Changes to a minibinder for a BMERB domain-containing protein

Target, a BMERB domain-containing protein from Testudinoidea (possibly a single domain of it): FPELIPLFKIERIREVLVRRESELRYMMDDIQLCKEISRLKKELQKLIALPEKEKSNEEKQREEELVQQIHKLVETRDFLVDDVEFERLR

Starting binder: MKKEKKKKLLEELEELVEKANKALIKLVNKFQSSKNPEEFRKEYRELVRQIRKLDKMYLMILKEIRKQ

Structure prediction before any mutation:
Amino acid sequence: FPELIPLFKIERIREVLVRRESELRYMMDDIQLCKEISRLKKELQKLIALPEKEKSNEEKQREEELVQQIHKLVETRDFLVDDVEFERLR
Amino acid sequence: MKKEKKKKLLEELEELVEKANKALIKLVNKFQSSKNPEEFRKEYRELVRQIRKLDKMYLMILKEIRKQ
Repeated sequence: FPELIPLFKIERIREVLVRRESELRYMMDDIQLCKEISRLKKELQKLIALPEKEKSNEEKQREEELVQQIHKLVETRDFLVDDVEFERLR
Repeated sequence: MKKEKKKKLLEELEELVEKANKALIKLVNKFQSSKNPEEFRKEYRELVRQIRKLDKMYLMILKEIRKQ
């Protein structure tokens, strides 16, 4: 851009760039959350594949912990992505 | 539905989520480099809503398996 840009256009460009960076940060946080949920689900699937009578008490406890963690992370993801906060990104 | 069939359905649901997560990553890359980002915002939201439905189905089936 060879011309001088008026100050009000420079500030507008800055505002657009800040908004875009904030949106990317939300999207990247959401992607990390998706990866963690997937990791927990893979561990859970291994435990669920075991017959209940063959699970140790430690495996049963870990299975319950994984269920609770997955449930919480799925709910956390709902708040980050599908709600007024995302649509209000500046 | 029998427990083993529900366990297989959980695996199939996660496979769909994995494919959708890969598509989501590609969409974020396009959003980052696009001169016209508004369309990618809409596609991002729709894809995430679909993943959310799949994860809710996953949790419902998981709860049914664990009630035995």

All structures and outcomes here are computed predictions, plausible but untested by experiment.

1. What does Leu10→Phe do in the binder's first helix? Result: It is predicted to impair binding severely. Leu10 only grazes target Gln45 and Ile48, and with phenylalanine the binder cannot be placed reliably. A rigid ring may not fit here, though there are no new contacts to confirm this. The starting design remains the reference, the best design so far.

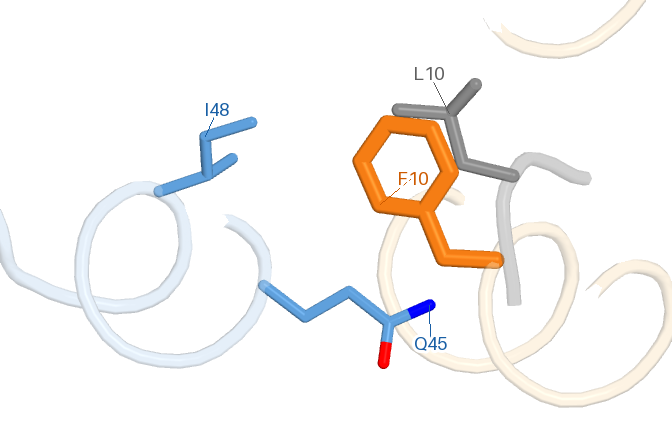
Binder Leu10→Phe near target Gln45 and Ile48, with the old side chain gray, the new one orange and target residues blue. These views use one predicted model apiece and draw its polar contacts as dashes; the text follows the consensus of the predictions, so the two can differ.

2. How does the binder fare with Glu14→Asp and Arg49→Tyr? Result: Computed binding hardly moves, and the reference stands. The shorter Asp14 keeps the packing and salt bridge with target Lys41 but gives up the hydrogen bond to target Ser38. Binder position 49, in the second helix, has no lasting contact before or after. Binder Tyr44 also loses its hydrogen bond to target Asp30.

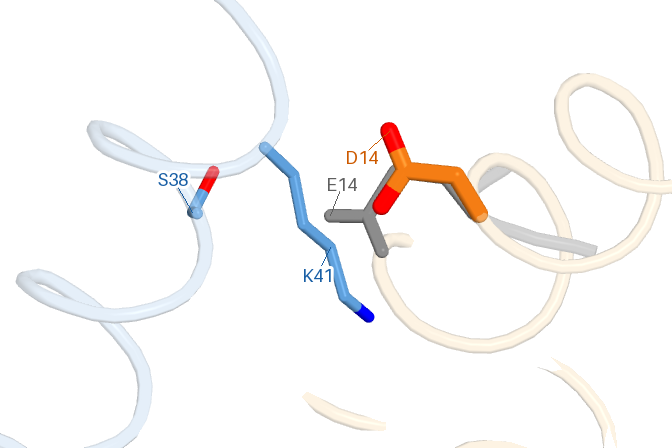
Binder Glu14→Asp beside target Ser38 and Lys41.

3. What if the binder takes Phe31→Trp and Leu59→Ala, one in each helix? Result: Computed binding goes down sharply, so neither is kept. Phe31 lies against target Arg20, Glu23, Leu24 and Met27, while the larger tryptophan retains only Arg20 and Leu24. Alanine loses leucine's packing against target His71 and Val74. Both sites give up contact, and either could account for the decline.

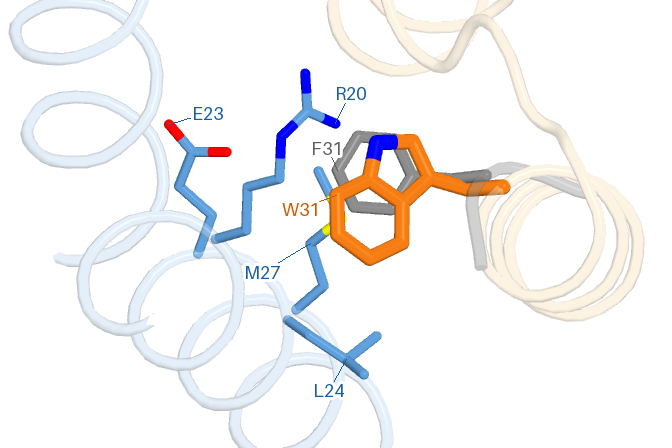
Binder Phe31→Trp with target Arg20, Glu23, Leu24 and Met27.

4. What comes of Arg52→Tyr and Leu62→Phe in the binder's second helix? Result: The pair is predicted to weaken binding greatly and is dropped. Tyr52 touches target Val74 and Asp78 and hydrogen-bonds to Glu75, but lacks arginine's salt bridges to target Asp78 and Asp82. Phe62 adds target Ile48 and Glu63 to leucine's partners, Leu44 and Val67. Lost charge pairing may outweigh the added packing, although crowding by either ring is also possible.

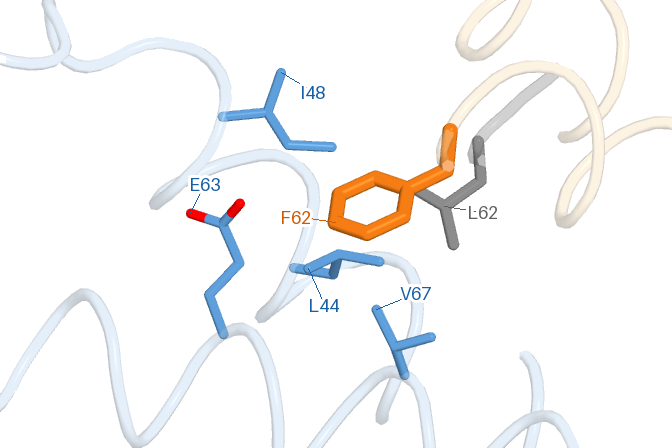
Binder Leu62→Phe among target Leu44, Ile48, Glu63 and Val67.

5. How do Asn21→Asp and Ile51→Tyr affect the binder? Result: They are predicted to impair binding heavily, leaving the reference in place. Position 21 rests against target Cys34 either way. Tyr51 keeps isoleucine's contact with target Arg77, adds a hydrogen bond to it and reaches Cys34, while binder Glu14 loses its bond to target Ser38. These contacts do not explain so large a decline.

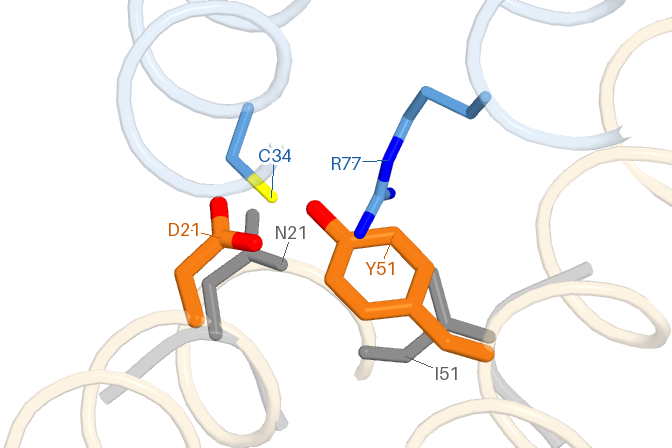
Binder Ile51→Tyr and Asn21→Asp with target Cys34 and Arg77.

6. What happens with binder Phe31→Gln alone? Result: Computed binding goes down, and Phe31 stays. Of the target patch formed by Arg20, Glu23, Leu24 and Met27, glutamine touches only Leu24, and the backbone hydrogen bonds from binder positions 31 and 34 to target Arg20 disappear. A flexible polar side chain probably covers this patch's nonpolar atoms less well than a phenyl ring.

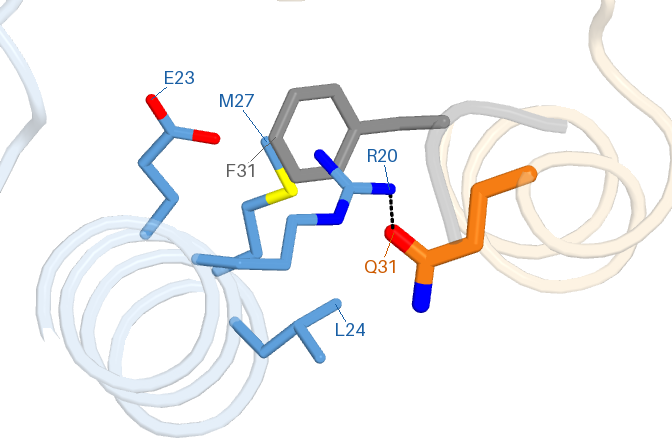
Binder Phe31→Gln with target Arg20, Glu23, Leu24 and Met27.

7. What does Arg41→Phe do in the binder's second helix? Result: It is predicted to improve binding, and this variant becomes the reference. Arg41 forms a salt bridge with target Glu23 but sits near the like charge of target Arg19. Phenylalanine instead lies against target Glu23, Tyr26, Met27 and Val84. Broader nonpolar contact and relief from repulsion probably outweigh the lost charge pairing, both here and between binder Asp55 and target Arg77.

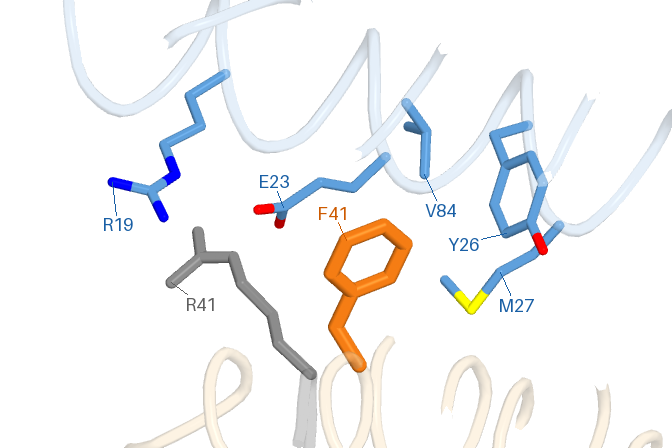
Binder Arg41→Phe among target Arg19, Glu23, Tyr26, Met27 and Val84.

8. Does Val48→Ala, midway along the binder's second helix, make a difference? Result: Predicted binding is about the same, and the change is not kept. Valine's contact with target Val81 gives way to glancing contact with target Tyr26, Asp30 and Arg77. Binder Phe41 loses target Val84, but binder Ile51 and Asp55 regain target Arg77, which may compensate.

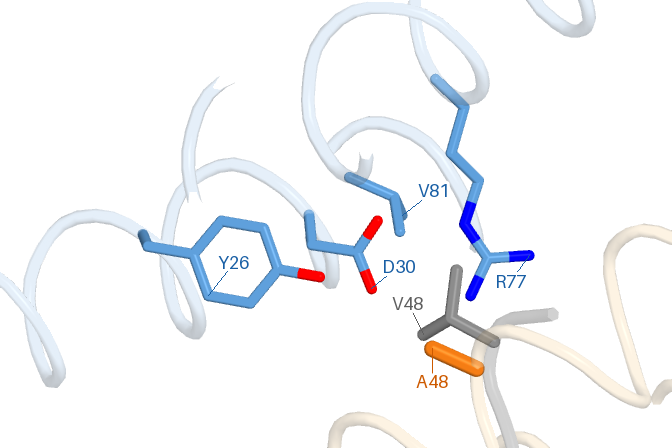
Binder Val48→Ala near target Tyr26, Asp30, Arg77 and Val81.

9. What if the binder's second helix takes Arg45→Met and Tyr58→Trp? Result: Computed binding goes up, and both join Phe41 in the reference. Arg45 touches only target Val84, whereas methionine also reaches Tyr26 and Glu85. Trp58 keeps tyrosine's contact with target Lys41 and extends to Leu44 and Ile70. Each plausibly buries more nonpolar surface, but the gain cannot be assigned to either alone.

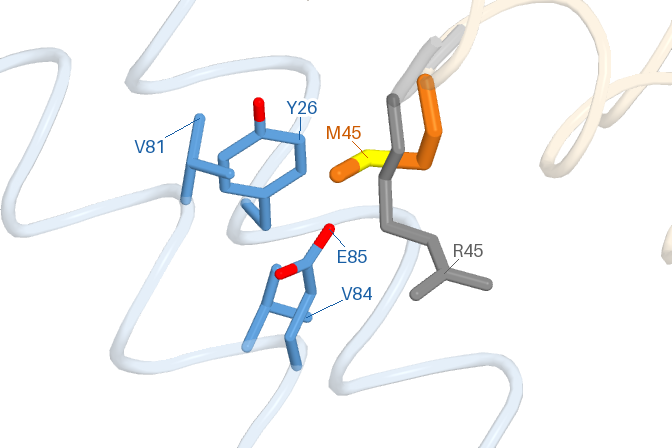
Binder Arg45→Met with target Tyr26, Val81, Val84 and Glu85.

10. How does the binder respond to Leu10→Met? Result: Computed binding holds level, so the reference keeps leucine. Methionine likewise just brushes target Gln45 and Ile48, while binder Glu18 loses its hydrogen bond to target Ser38. Set beside variant 1, this suggests that the position accommodates a flexible chain more readily than an aromatic ring.

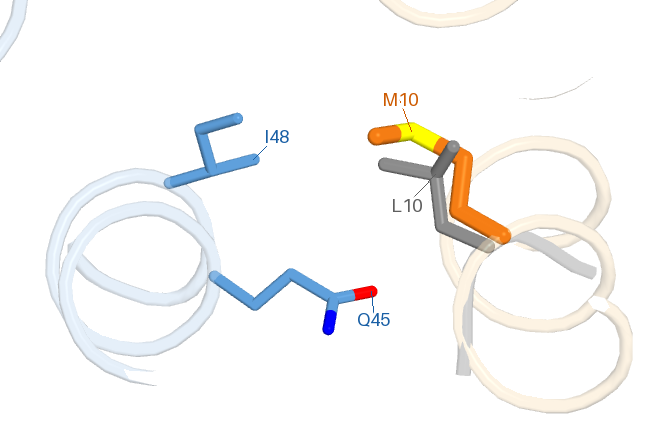
Binder Leu10→Met near target Gln45 and Ile48.

11. What follows from Glu18→Tyr and Asn21→Leu in the binder's first helix? Result: They are predicted to weaken binding drastically and are discarded. In the reference, Glu18 hydrogen-bonds to target Ser38 and pairs with Lys42, while Asn21 touches target Cys34. The variant has no dependable bound arrangement. Removing polar groups that face a polar stretch of the target may be responsible, but the changes cannot be separated.

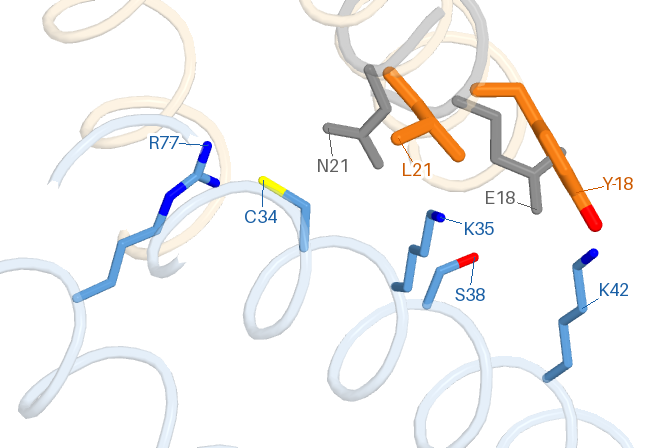
Binder Asn21→Leu and Glu18→Tyr, overlaid on the reference pose, with target Cys34, Lys35, Ser38, Lys42 and Arg77.

12. What about Glu14→Ser with Asn21→Asp in the same binder helix? Result: Predicted binding is essentially unchanged, and neither is adopted. Ser14 trades glutamate's contacts with target Ser38 and Lys41 for a hydrogen bond to target Gln45. Asp21 stays against target Cys34 and gains a salt bridge to Arg77. Its tolerance here hints that Tyr51 is the difficulty in variant 5, although the surrounding sequence differs.

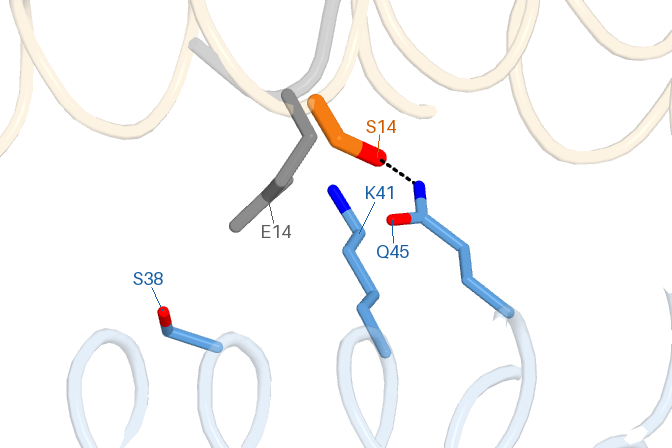
Binder Glu14→Ser with target Ser38, Lys41 and Gln45.

13. What does binder Glu14→Ser do by itself? Result: Computed binding again stays level, and the reference is retained. Serine makes the same exchange of target Ser38 and Lys41 for Gln45. The salt bridge from position 14 therefore seems dispensable, and comparison with variant 12 suggests that the one from binder Asp21 adds little.

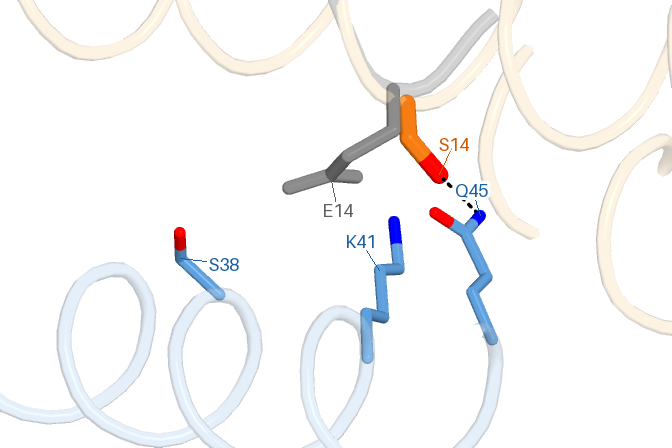
Binder Glu14→Ser beside target Ser38, Lys41 and Gln45.

14. How do Leu24→Ile and Phe31→Met play out in the binder's first helix? Result: Computed binding goes down steeply, and both are set aside. Position 24 only skims the target either way. Met31 holds target Leu24 and Met27 but loses Arg20 and Glu23, and binder Phe41 and Tyr44 come away from target Tyr26. Reduced coverage echoes the other replacements of Phe31, though isoleucine may contribute to the decline.

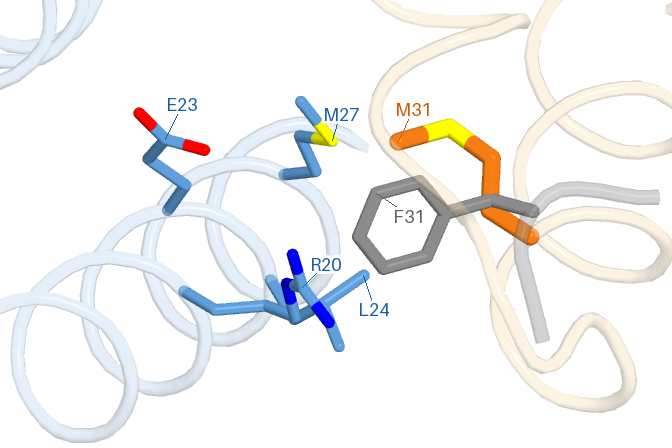
Binder Phe31→Met with target Arg20, Glu23, Leu24 and Met27.

15. Does Ser33→Thr, at the end of the binder's first helix, matter? Result: It has no appreciable effect on predicted binding and is not carried forward. Neither side chain makes a persistent contact with the target, so the added methyl group probably has nothing there to engage or disturb.

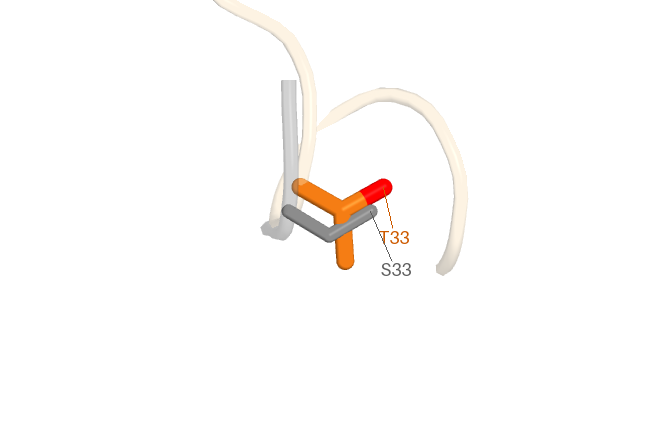
Binder Ser33→Thr, with no target residue close enough to be drawn.

16. What is the effect of Lys7→Ile near the binder's amino terminus? Result: Computed binding is much as before, and Lys7 stays. Lysine rests against target Ile48 and hydrogen-bonds to its backbone, whereas isoleucine only grazes target Ile48 and Ala49. Binder Arg52 meanwhile gains a hydrogen bond to the backbone of target Asp78. Either that compensates, or the lysine contacts may count for little.

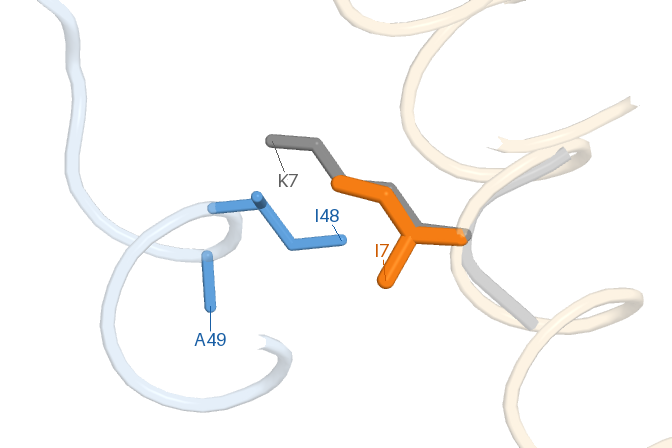
Binder Lys7→Ile near target Ile48 and Ala49.

17. What happens with Tyr44→Trp and Asp55→Asn in the binder's second helix? Result: The pair is predicted to impair binding greatly and is rejected. Tyr44 nestles against target Tyr26, Met27, Asp30 and Ile31, hydrogen-bonding to Asp30 and the Met27 backbone, while Asp55 pairs with target Lys41. In the variant the binder shifts: Trp44 meets target Glu21 and Arg25, and Asn55 brushes target Arg14. The larger ring, the missing hydroxyl or the lost charge could each unsettle the original arrangement.

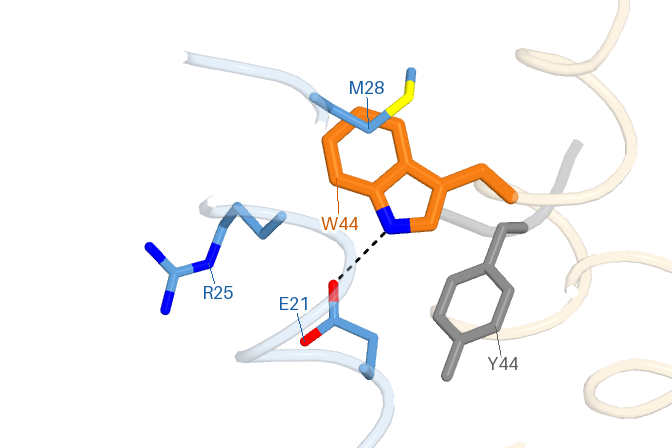
Binder Tyr44→Trp, with the old binder overlaid on the new pose, near target Glu21, Arg25 and Met28.

18. How does the binder fare with Leu59→Gln? Result: This change is predicted to weaken binding severely, so leucine stays. Leu59 sits against target His71 and Val74, and with glutamine no trustworthy placement emerges. The site probably needs a nonpolar side chain large enough to reach those residues, which also fits the alanine in variant 3.

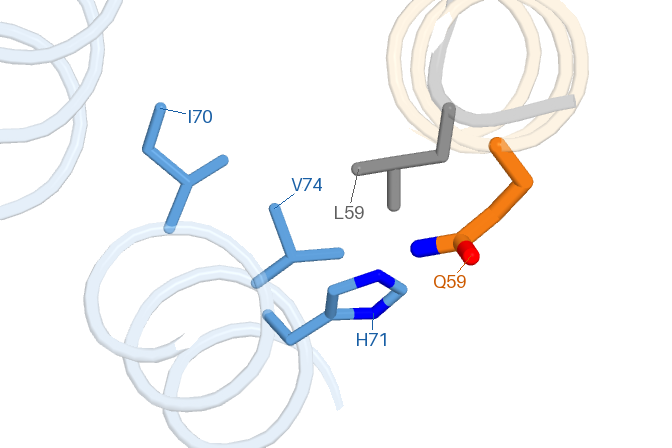
Binder Leu59→Gln, overlaid on the reference pose, with target Ile70, His71 and Val74.

The best design overall is variant 9, which carries Arg41→Phe, Arg45→Met and Tyr58→Trp. Its modelled interface is confident, and its predicted binding is far better than that of the start.

Final binder: MKKEKKKKLLEELEELVEKANKALIKLVNKFQSSKNPEEFFKEYMELVRQIRKLDKMWLMILKEIRKQ

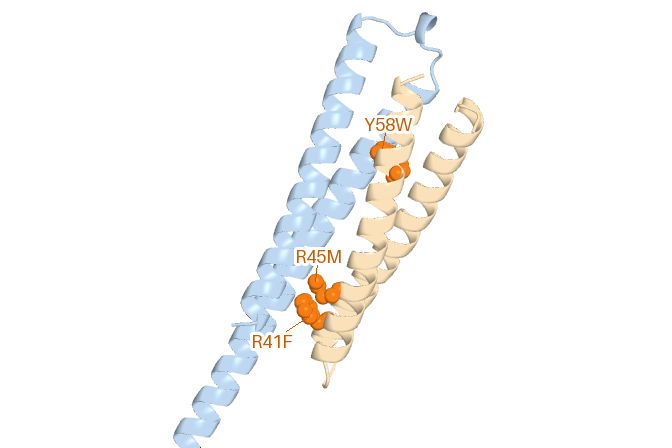
The final complex, with the target pale blue, the binder pale orange and the side chains changed by Arg41→Phe, Arg45→Met and Tyr58→Trp as orange spheres.

For this target, the predictions favor broad nonpolar coverage of two regions. Binder Phe31, Phe41, Tyr44 and Met45 cover the area around target Leu24, Tyr26, Met27 and Val84, with phenylalanine preferred over arginine at position 41. Binder Trp58, Leu59 and Leu62 cover target Leu44, Val67, Ile70, His71 and Val74. The evidence for Met45 and Trp58 applies to them as a pair. Between these regions, the favored design keeps complementary charges, with binder Glu18, Arg52 and Asp55 facing target Lys42, Asp78 and Lys41 respectively, though none is tested alone. Binder positions 7, 14, 33, 48 and 49 appear more forgiving.

The predictions argue against polar glutamine at binder position 31 or 59 and against phenylalanine at position 10. Extra bulk is no general remedy: variants with tryptophan at 31 or 44, tyrosine at 18, 51 or 52, or phenylalanine at 62 all have much weaker computed binding, albeit always alongside another change. The favored changes extend nonpolar packing while leaving Phe31, Tyr44 and Leu59 seated against the target.